The target is a type III secretion protein from Burkholderiales.

Target sequence: MSSNQNPVLQSLRSLTKKFDASTDGIADFQRRQTNGEQPDPEEFTRLLSQQSVTHSAMNAQFSLLQKPLKTVLNETR

Starting nanobody, numbered sequentially along the chain: QVKLEESGGGLVQAGGSLRLSCAASERTFNLLAVAWFRQAPGAEREFVAVINPDGGITYYADSVKGRFTISRDNAKVTVYLQMNNLKREDTAVYFCAVPRLDLGGPSPRYKTYWGQGTQVTVSS

Modelled complex:
Amino acid sequence: MSSNQNPVLQSLRSLTKKFDASTDGIADFQRRQTNGEQPDPEEFTRLLSQQSVTHSAMNAQFSLLQKPLKTVLNETR
Amino acid sequence: QVKLEESGGGLVQAGGSLRLSCAASERTFNLLAVAWFRQAPGAEREFVAVINPDGGITYYADSVKGRFTISRDNAKVTVYLQMNNLKREDTAVYFCAVPRLDLGGPSPRYKTYWGQGTQVTVSS
């Protein structure tokens, strides 16, 4: 993979961190619920949405790596 | 921007059933978890149920477990709440809600977008 200067790869790294954080938060919510705690369901709703949105954005960024970067940037503007 | 429209409320006798719908105009709704909340007069808004975007994860408040079922049909851009064995305590205005993620600031901000609500009244 190229250096950290590639903007698509930088975006993918950032999105992956957010995706992983939301996945970990979802698992933590479910574990606390199973243990009889009352975790915040609004937070759960946000984590579920964040996971889906970041996953969709990651797929879009990955598709950019398969096209000439110049052409894709013009189309996404 | 997601516009939410609840429907399906009404007057029903205890033990009866209703199905609420939360419809959206934008297909980006299909990427969001959707929750139902309810608010009885003079009370705080109370969580009811939530469904993730593909429908594989659901979660219910203890007070409705086993009686209510949340589902979605992404082709119709709609989330449903099937309410069975209704009780007087279920009387409330029901709201669907989606969180909006704002990732642009120094800290992520979450703002919940609510529909206008649909009234459910359970008589005995």

All structures and binding effects here come from a model's assessment of the interface, not from measurement.

## Mutant 1: Y59L/L103Q

Problem: In the binder, CDR2 Tyr59 lies against target Phe29, Gln33 and Phe44, while CDR3 Leu103 grazes target Lys18. How does Y59L/L103Q compare with the start?

Solution: It outperforms the start in silico and becomes the reference, the design to beat. Leu59 keeps both phenylalanines but loses Gln33, and Gln103 makes no lasting contact. Leucine may suit this hydrophobic patch, though neither replacement is tested alone.

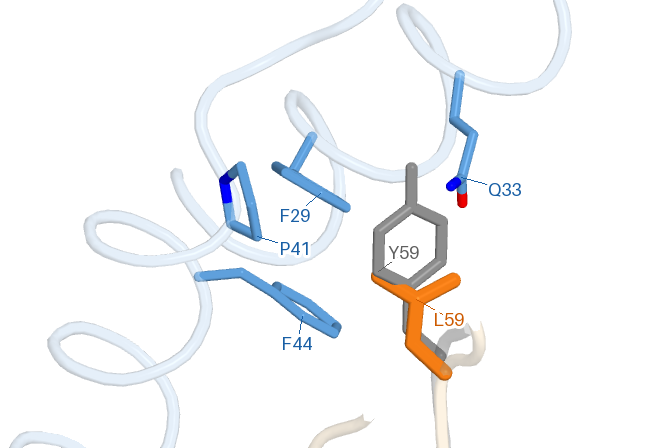
Y59L beside target Phe29, Gln33, Pro41 and Phe44, with the old side chain gray, the new one orange and target residues blue. Throughout, dashed lines are the polar contacts of just the one model drawn; the text follows the consensus of the predictions, so the two can differ.

## Mutant 2: L32Y/P99Q

Problem: CDR1 Leu32 touches target Ser49, and CDR3 Pro99 sits on target Thr45, Arg46 and Ser49. What does L32Y/P99Q do?

Solution: The modelled interface deteriorates sharply, leaving no reliable pose. Either tyrosine's bulk or glutamine's polarity could be responsible.

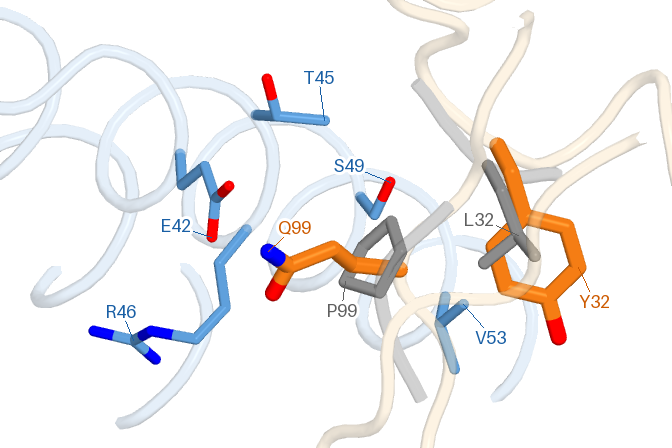
L32Y/P99Q near target Thr45, Arg46, Ser49 and Val53.

## Mutant 3: L101Y

Problem: CDR3 Leu101 rests on target Ser49, Gln50 and Val53. What happens with L101Y?

Solution: The mutant is predicted to bind worse. Tyr101 finds no steady partner, and binder Pro99 loses target Ser49. The ring is probably too large for the spot leucine fills.

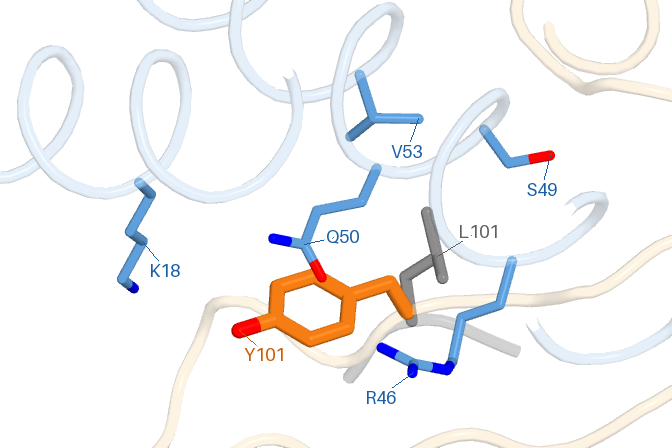
L101Y with target Ser49, Gln50 and Val53.

## Mutant 4: P99I

Problem: Binder Pro99 still contacts target Thr45, Arg46 and Ser49. How does P99I fare?

Solution: The modelled interface improves, making this the reference. Ile99 keeps Thr45 and Arg46 and trades Ser49 for Glu42. Binder Tyr110 gains packing and a hydrogen bond with target Gln50, while Leu32 loses target Ser49 and Leu101 loses Ser49 and Gln50. Isoleucine may cover the carbon-rich parts of these polar side chains better than proline.

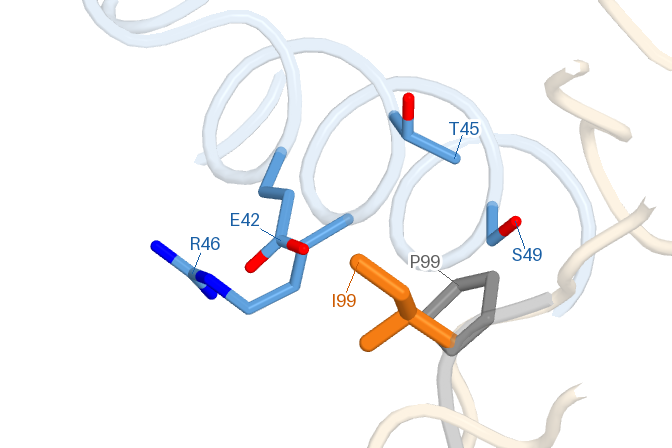
P99I among target Glu42, Thr45, Arg46 and Ser49.

## Mutant 5: P53A/Q103L/P108V

Problem: CDR2 Pro53 leans on target Ser52, while Gln103 and Pro108 in CDR3 have no stable partners. What follows from P53A/Q103L/P108V?

Solution: This mutant is predicted to bind better and takes over as the reference. Ala53 only brushes Ser52, but the restored Leu103 meets target Thr54 and forms a backbone hydrogen bond to Lys18. Val108 lies against target Lys18 and Gln50.

Elsewhere in the binder, Leu101 regains target Ser49 and Gln50 and Val50 gains Leu48, while Ala33 loses Thr45 and Tyr110 loses Gln50. Broader CDR3 contact plausibly explains the gain, but the credit cannot be divided.

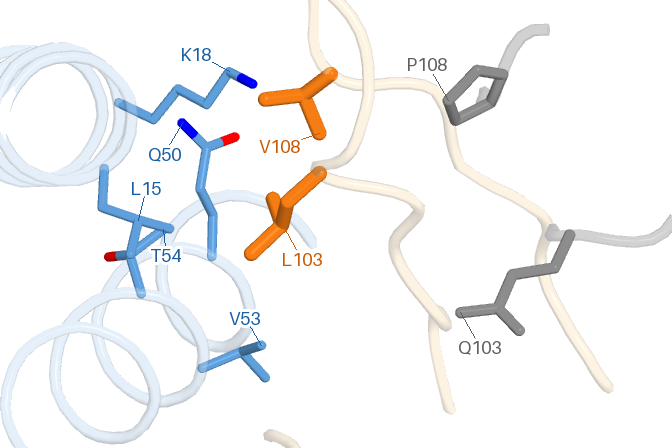
Q103L/P108V near target Lys18, Gln50 and Thr54, with the old binder laid onto the new pose.

## Mutant 6: L31I/L32P/V50L

Problem: CDR1 Leu31 touches target Ser56 and makes a backbone hydrogen bond to Ser52. Leu32 skims target Ser49 and Val53, and CDR2 Val50 covers target Phe44, Thr45 and Leu48. How does L31I/L32P/V50L compare?

Solution: It underperforms badly in silico, with no dependable pose. Proline could distort CDR1, or Leu50 could crowd the target helix, but this mutant cannot separate the replacements.

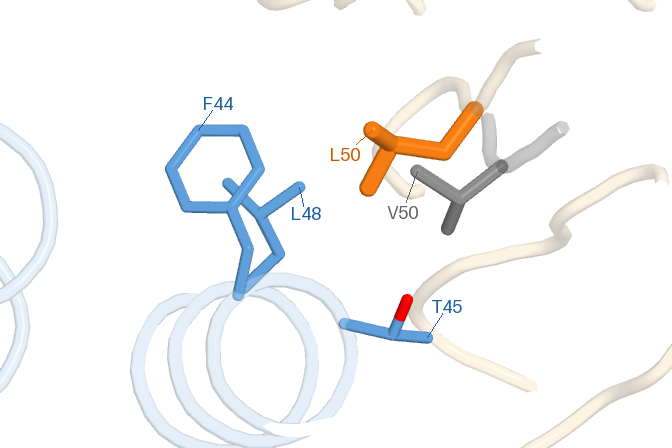
V50L facing target Phe44, Thr45 and Leu48.

## Mutant 7: L31I

Problem: Binder Leu31 engages target Ser52 and Ser56. What does L31I do alone?

Solution: It is computed to be strongly unfavorable, and the model cannot place the binder with confidence. Isoleucine branches next to the backbone, which may disturb the hydrogen bond to Ser52. This replacement could by itself account for mutant 6.

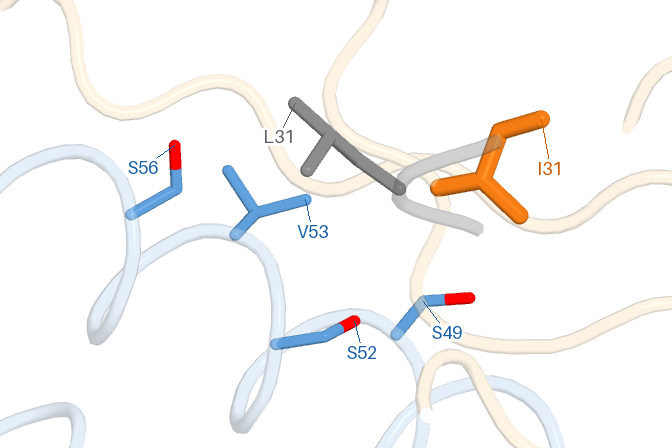
L31I near target Ser52 and Ser56, laid onto the reference pose.

## Mutant 8: N52L/I99L/L103F

Problem: CDR2 Asn52 contacts target Leu48, Ile99 contacts target Thr45 and Arg46, and Leu103 contacts target Lys18 and Thr54. What comes of N52L/I99L/L103F?

Solution: Predicted binding is far worse, and no trustworthy pose emerges. All the new residues are hydrophobic, so shape may matter more than oiliness, though the culprit is unknown.

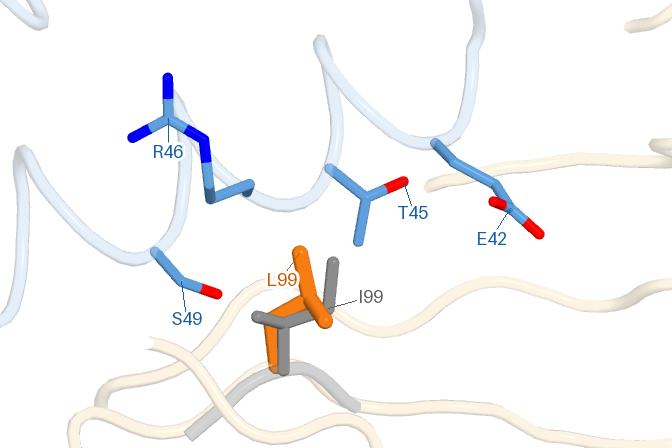
I99L near target Thr45 and Arg46, laid onto the reference pose.

## Mutant 9: A35K/V108A

Problem: CDR1 Ala35 lightly touches target Thr45, and Val108 meets target Lys18 and Gln50. What is the effect of A35K/V108A?

Solution: The modelled interface deteriorates severely and the pose becomes uncertain. Lysine may bury a charge where there is little room, while alanine would shrink a CDR3 contact.

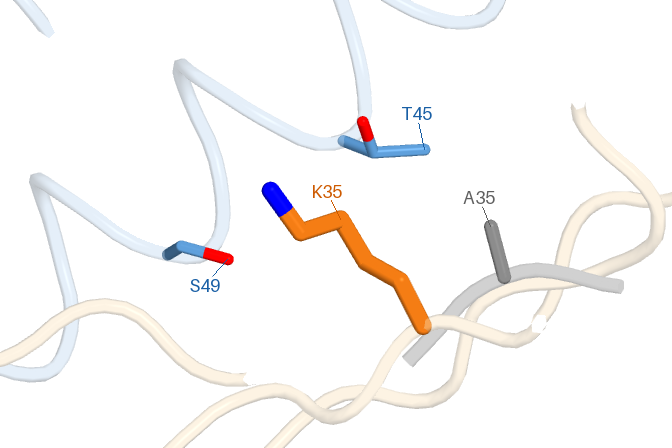
A35K beside target Thr45 and Ser49.

## Mutant 10: L31I/L59Y/L103M

Problem: Binder Leu31 meets target Ser52 and Ser56, Leu59 meets target Phe29 and Phe44, and Leu103 meets target Lys18 and Thr54. How does L31I/L59Y/L103M perform?

Solution: It is predicted to bind much worse, without a settled pose. Since L31I does this alone, we learn little about the other replacements.

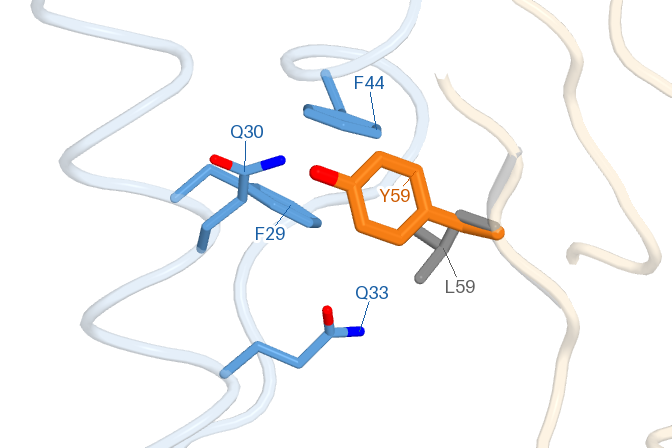
L59Y near target Phe29, Gln33 and Phe44, laid onto the reference pose.

## Mutant 11: N52G/L103D/S107D

Problem: Binder Asn52 touches target Leu48, Leu103 engages target Lys18 and Thr54, and CDR3 Ser107 has no regular partner. What does N52G/L103D/S107D change?

Solution: The combination is computed to be unfavorable. Gly52 hardly reaches Leu48, and neither aspartate holds on to the target. Binder Val50 loses target Leu48 and Leu101 loses Ser49 and Gln50, though Ala33 regains Thr45 and Tyr110 its hydrogen bond to Gln50. Lost hydrophobic packing is the likely cost.

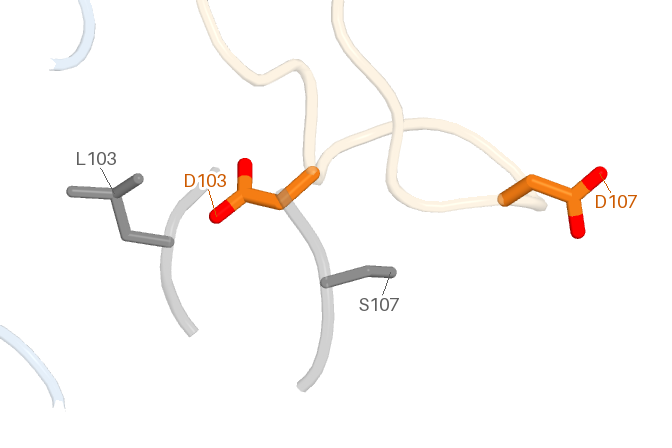
L103D/S107D, with the old binder laid onto the new pose and no target residue close enough to draw.

## Mutant 12: N52D/A53Y/L59T

Problem: In CDR2, Asn52 contacts target Leu48, Ala53 grazes target Ser52, and Leu59 contacts target Phe29 and Phe44. What happens with N52D/A53Y/L59T?

Solution: The mutant heavily underperforms in silico. The binder shifts, and none of the new residues keeps a steady contact. Charged and polar groups probably make poor partners for this hydrophobic face, and Tyr53 may add crowding.

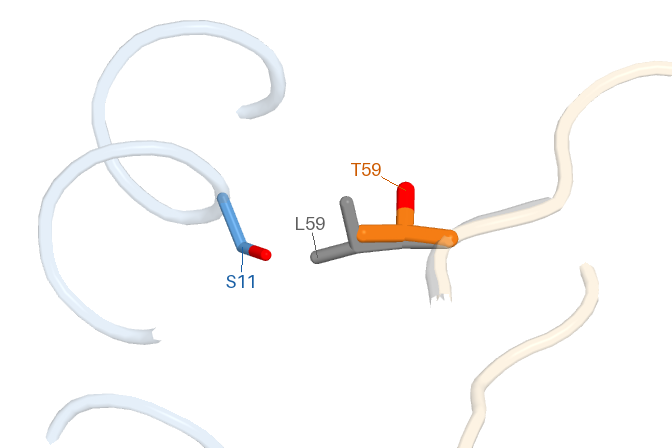
L59T near target Ser11, with the old binder laid onto the new pose.

## Mutant 13: L31R/L32R

Problem: Binder Leu31 engages target Ser52 and Ser56, while Leu32 brushes target Ser49 and Val53. How does L31R/L32R fare?

Solution: The modelled interface deteriorates. Arg31 keeps the backbone hydrogen bond but loses Ser56, and Arg32 only skims Ser49, Ser52 and Val53. The charges may be costly to bring against this uncharged stretch.

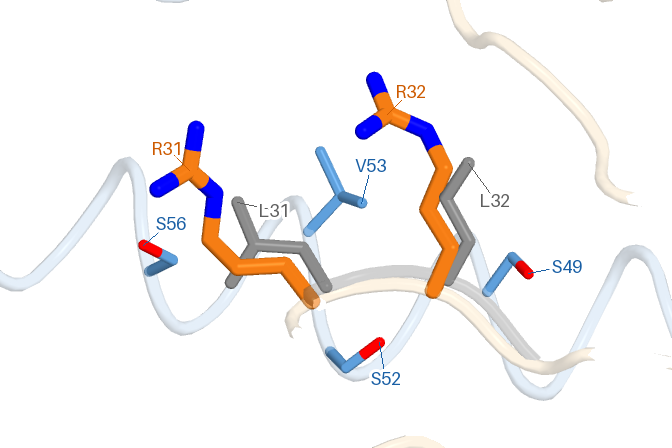
L31R/L32R along target Ser49, Ser52, Val53 and Ser56.

## Mutant 14: L31S/A33D/L59Y

Problem: CDR1 Ala33 sits on target Leu48 and makes a backbone hydrogen bond to Ser49. Leu31 meets target Ser52 and Ser56, and Leu59 target Phe29 and Phe44. What does L31S/A33D/L59Y do?

Solution: It is computed to be highly unfavorable, with no convincing pose. A charge against Leu48 is a plausible cause, though not an isolated one.

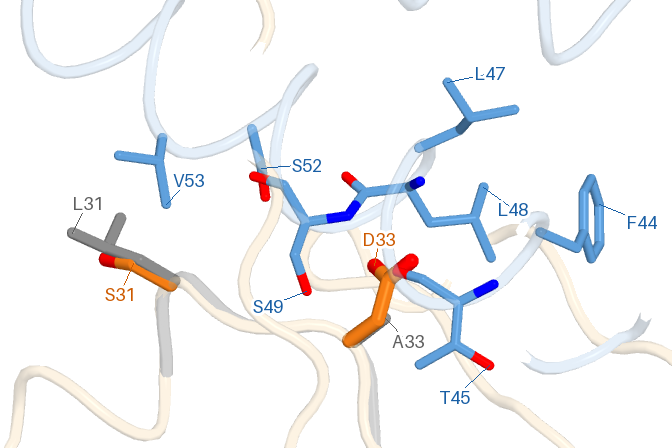
L31S/A33D near target Leu48, Ser49 and Ser52, laid onto the reference pose.

## Mutant 15: A33P/L103Q

Problem: Binder Ala33 contacts target Leu48 and Ser49, and Leu103 contacts target Lys18 and Thr54. How does A33P/L103Q compare?

Solution: Much weaker binding is predicted, and the placement is unreliable. Proline has no backbone NH, so it may break the hydrogen bond to Ser49. Gln103 was tolerated in earlier references but could matter here.

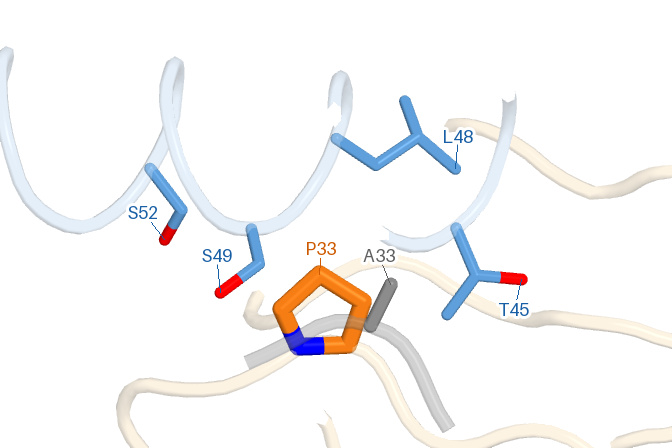
A33P beside target Thr45, Leu48, Ser49 and Ser52.

## Mutant 16: L31R

Problem: Binder Leu31 touches target Ser56 and bonds through the backbone to Ser52. What does L31R do alone?

Solution: The modelled interface holds about level, and the reference stays. Arg31 exchanges those contacts for a hydrogen bond to Ser56, apparently an even trade. This points to L32R as the liability in mutant 13, at least alongside Arg31.

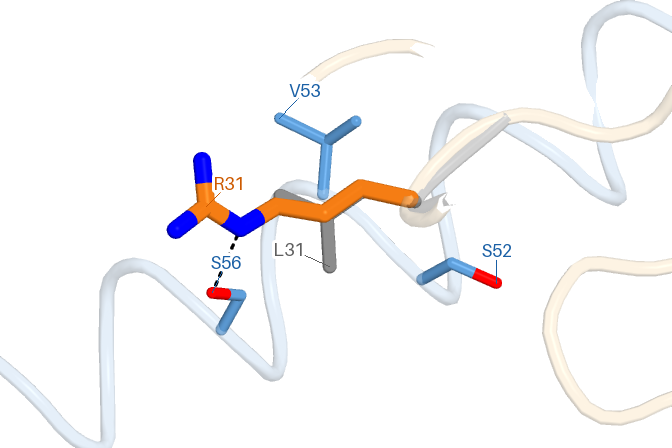
L31R with target Ser52, Val53 and Ser56.

## Mutant 17: L32T/N52L/L59I

Problem: Binder Leu32 grazes target Ser49 and Val53, Asn52 touches target Leu48, and Leu59 touches target Phe29 and Phe44. What results from L32T/N52L/L59I?

Solution: It underperforms by a wide margin in silico, yielding no secure pose. N52L also appears in mutant 8, which makes it suspect, but it is never tested alone.

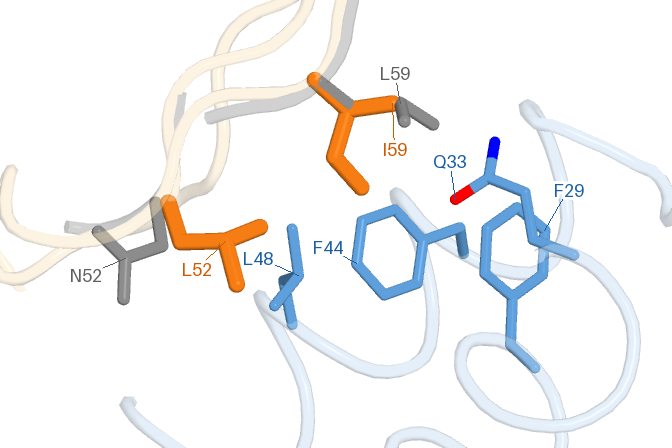
N52L/L59I near target Phe29, Phe44 and Leu48, laid onto the reference pose.

## Mutant 18: A33W/L59E/G105A

Problem: Binder Ala33 meets target Leu48 and Ser49, Leu59 meets target Phe29 and Phe44, and CDR3 Gly105 makes a backbone hydrogen bond to target Lys18. How does A33W/L59E/G105A perform?

Solution: It is predicted to bind far worse and has no credible pose. Tryptophan may not fit, glutamate puts charge against aromatic rings, and alanine could restrict the loop.

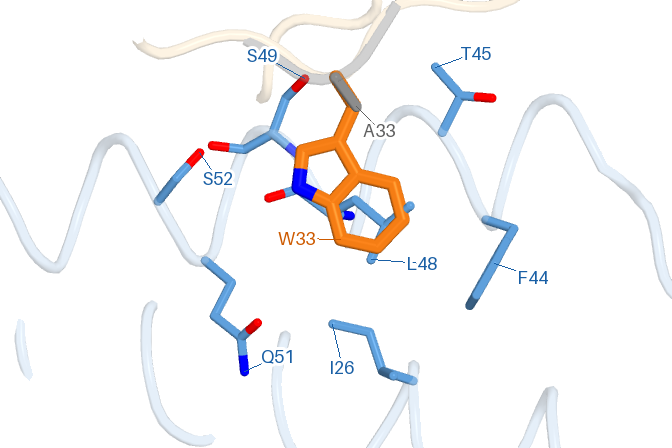
A33W near target Leu48, Ser49 and Ser52, laid onto the reference pose.

## What the target wants

The best design is mutant 5, carrying P53A/Y59L/P99I/P108V relative to the start. It is predicted to bind far better than the start, with a confidently modelled interface.

Final sequence: QVKLEESGGGLVQAGGSLRLSCAASERTFNLLAVAWFRQAPGAEREFVAVINADGGITLYADSVKGRFTISRDNAKVTVYLQMNNLKREDTAVYFCAVIRLDLGGPSVRYKTYWGQGTQVTVSS

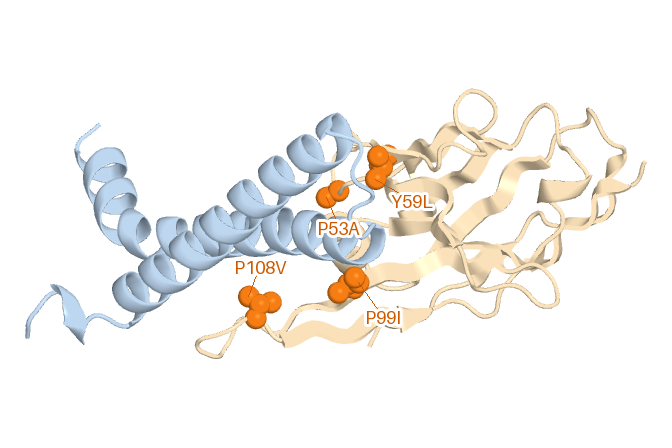
The final complex, with the target pale blue, the binder pale orange and side chains that differ from the start as orange spheres.

The predictions favor aliphatic CDR2 side chains on the target's hydrophobic patch: Val50, Ile57 and Leu59, helped by Asn52, cover target Phe29, Phe44 and Leu48. In CDR3, they favor Ile99 on target Thr45 and Arg46, Leu101 on Ser49, Gln50 and Val53, Leu103 on Thr54, and Val108 on Lys18 and Gln50. Binder Phe47 and Tyr110 add aromatic contacts with target Pro41 and Arg46.

Backbone hydrogen bonds link binder Leu31 to target Ser52, the small Ala33 to Ser49, and Leu103 and Gly105 to Lys18. Position 31 also accepts arginine.

The clearest things to avoid in the binder are isoleucine at 31, tyrosine at 101 and probably arginine at 32. The predictions also lean against replacing Ala33 or Asn52 and against polar or charged residues at 59, though that evidence comes only from combined replacements.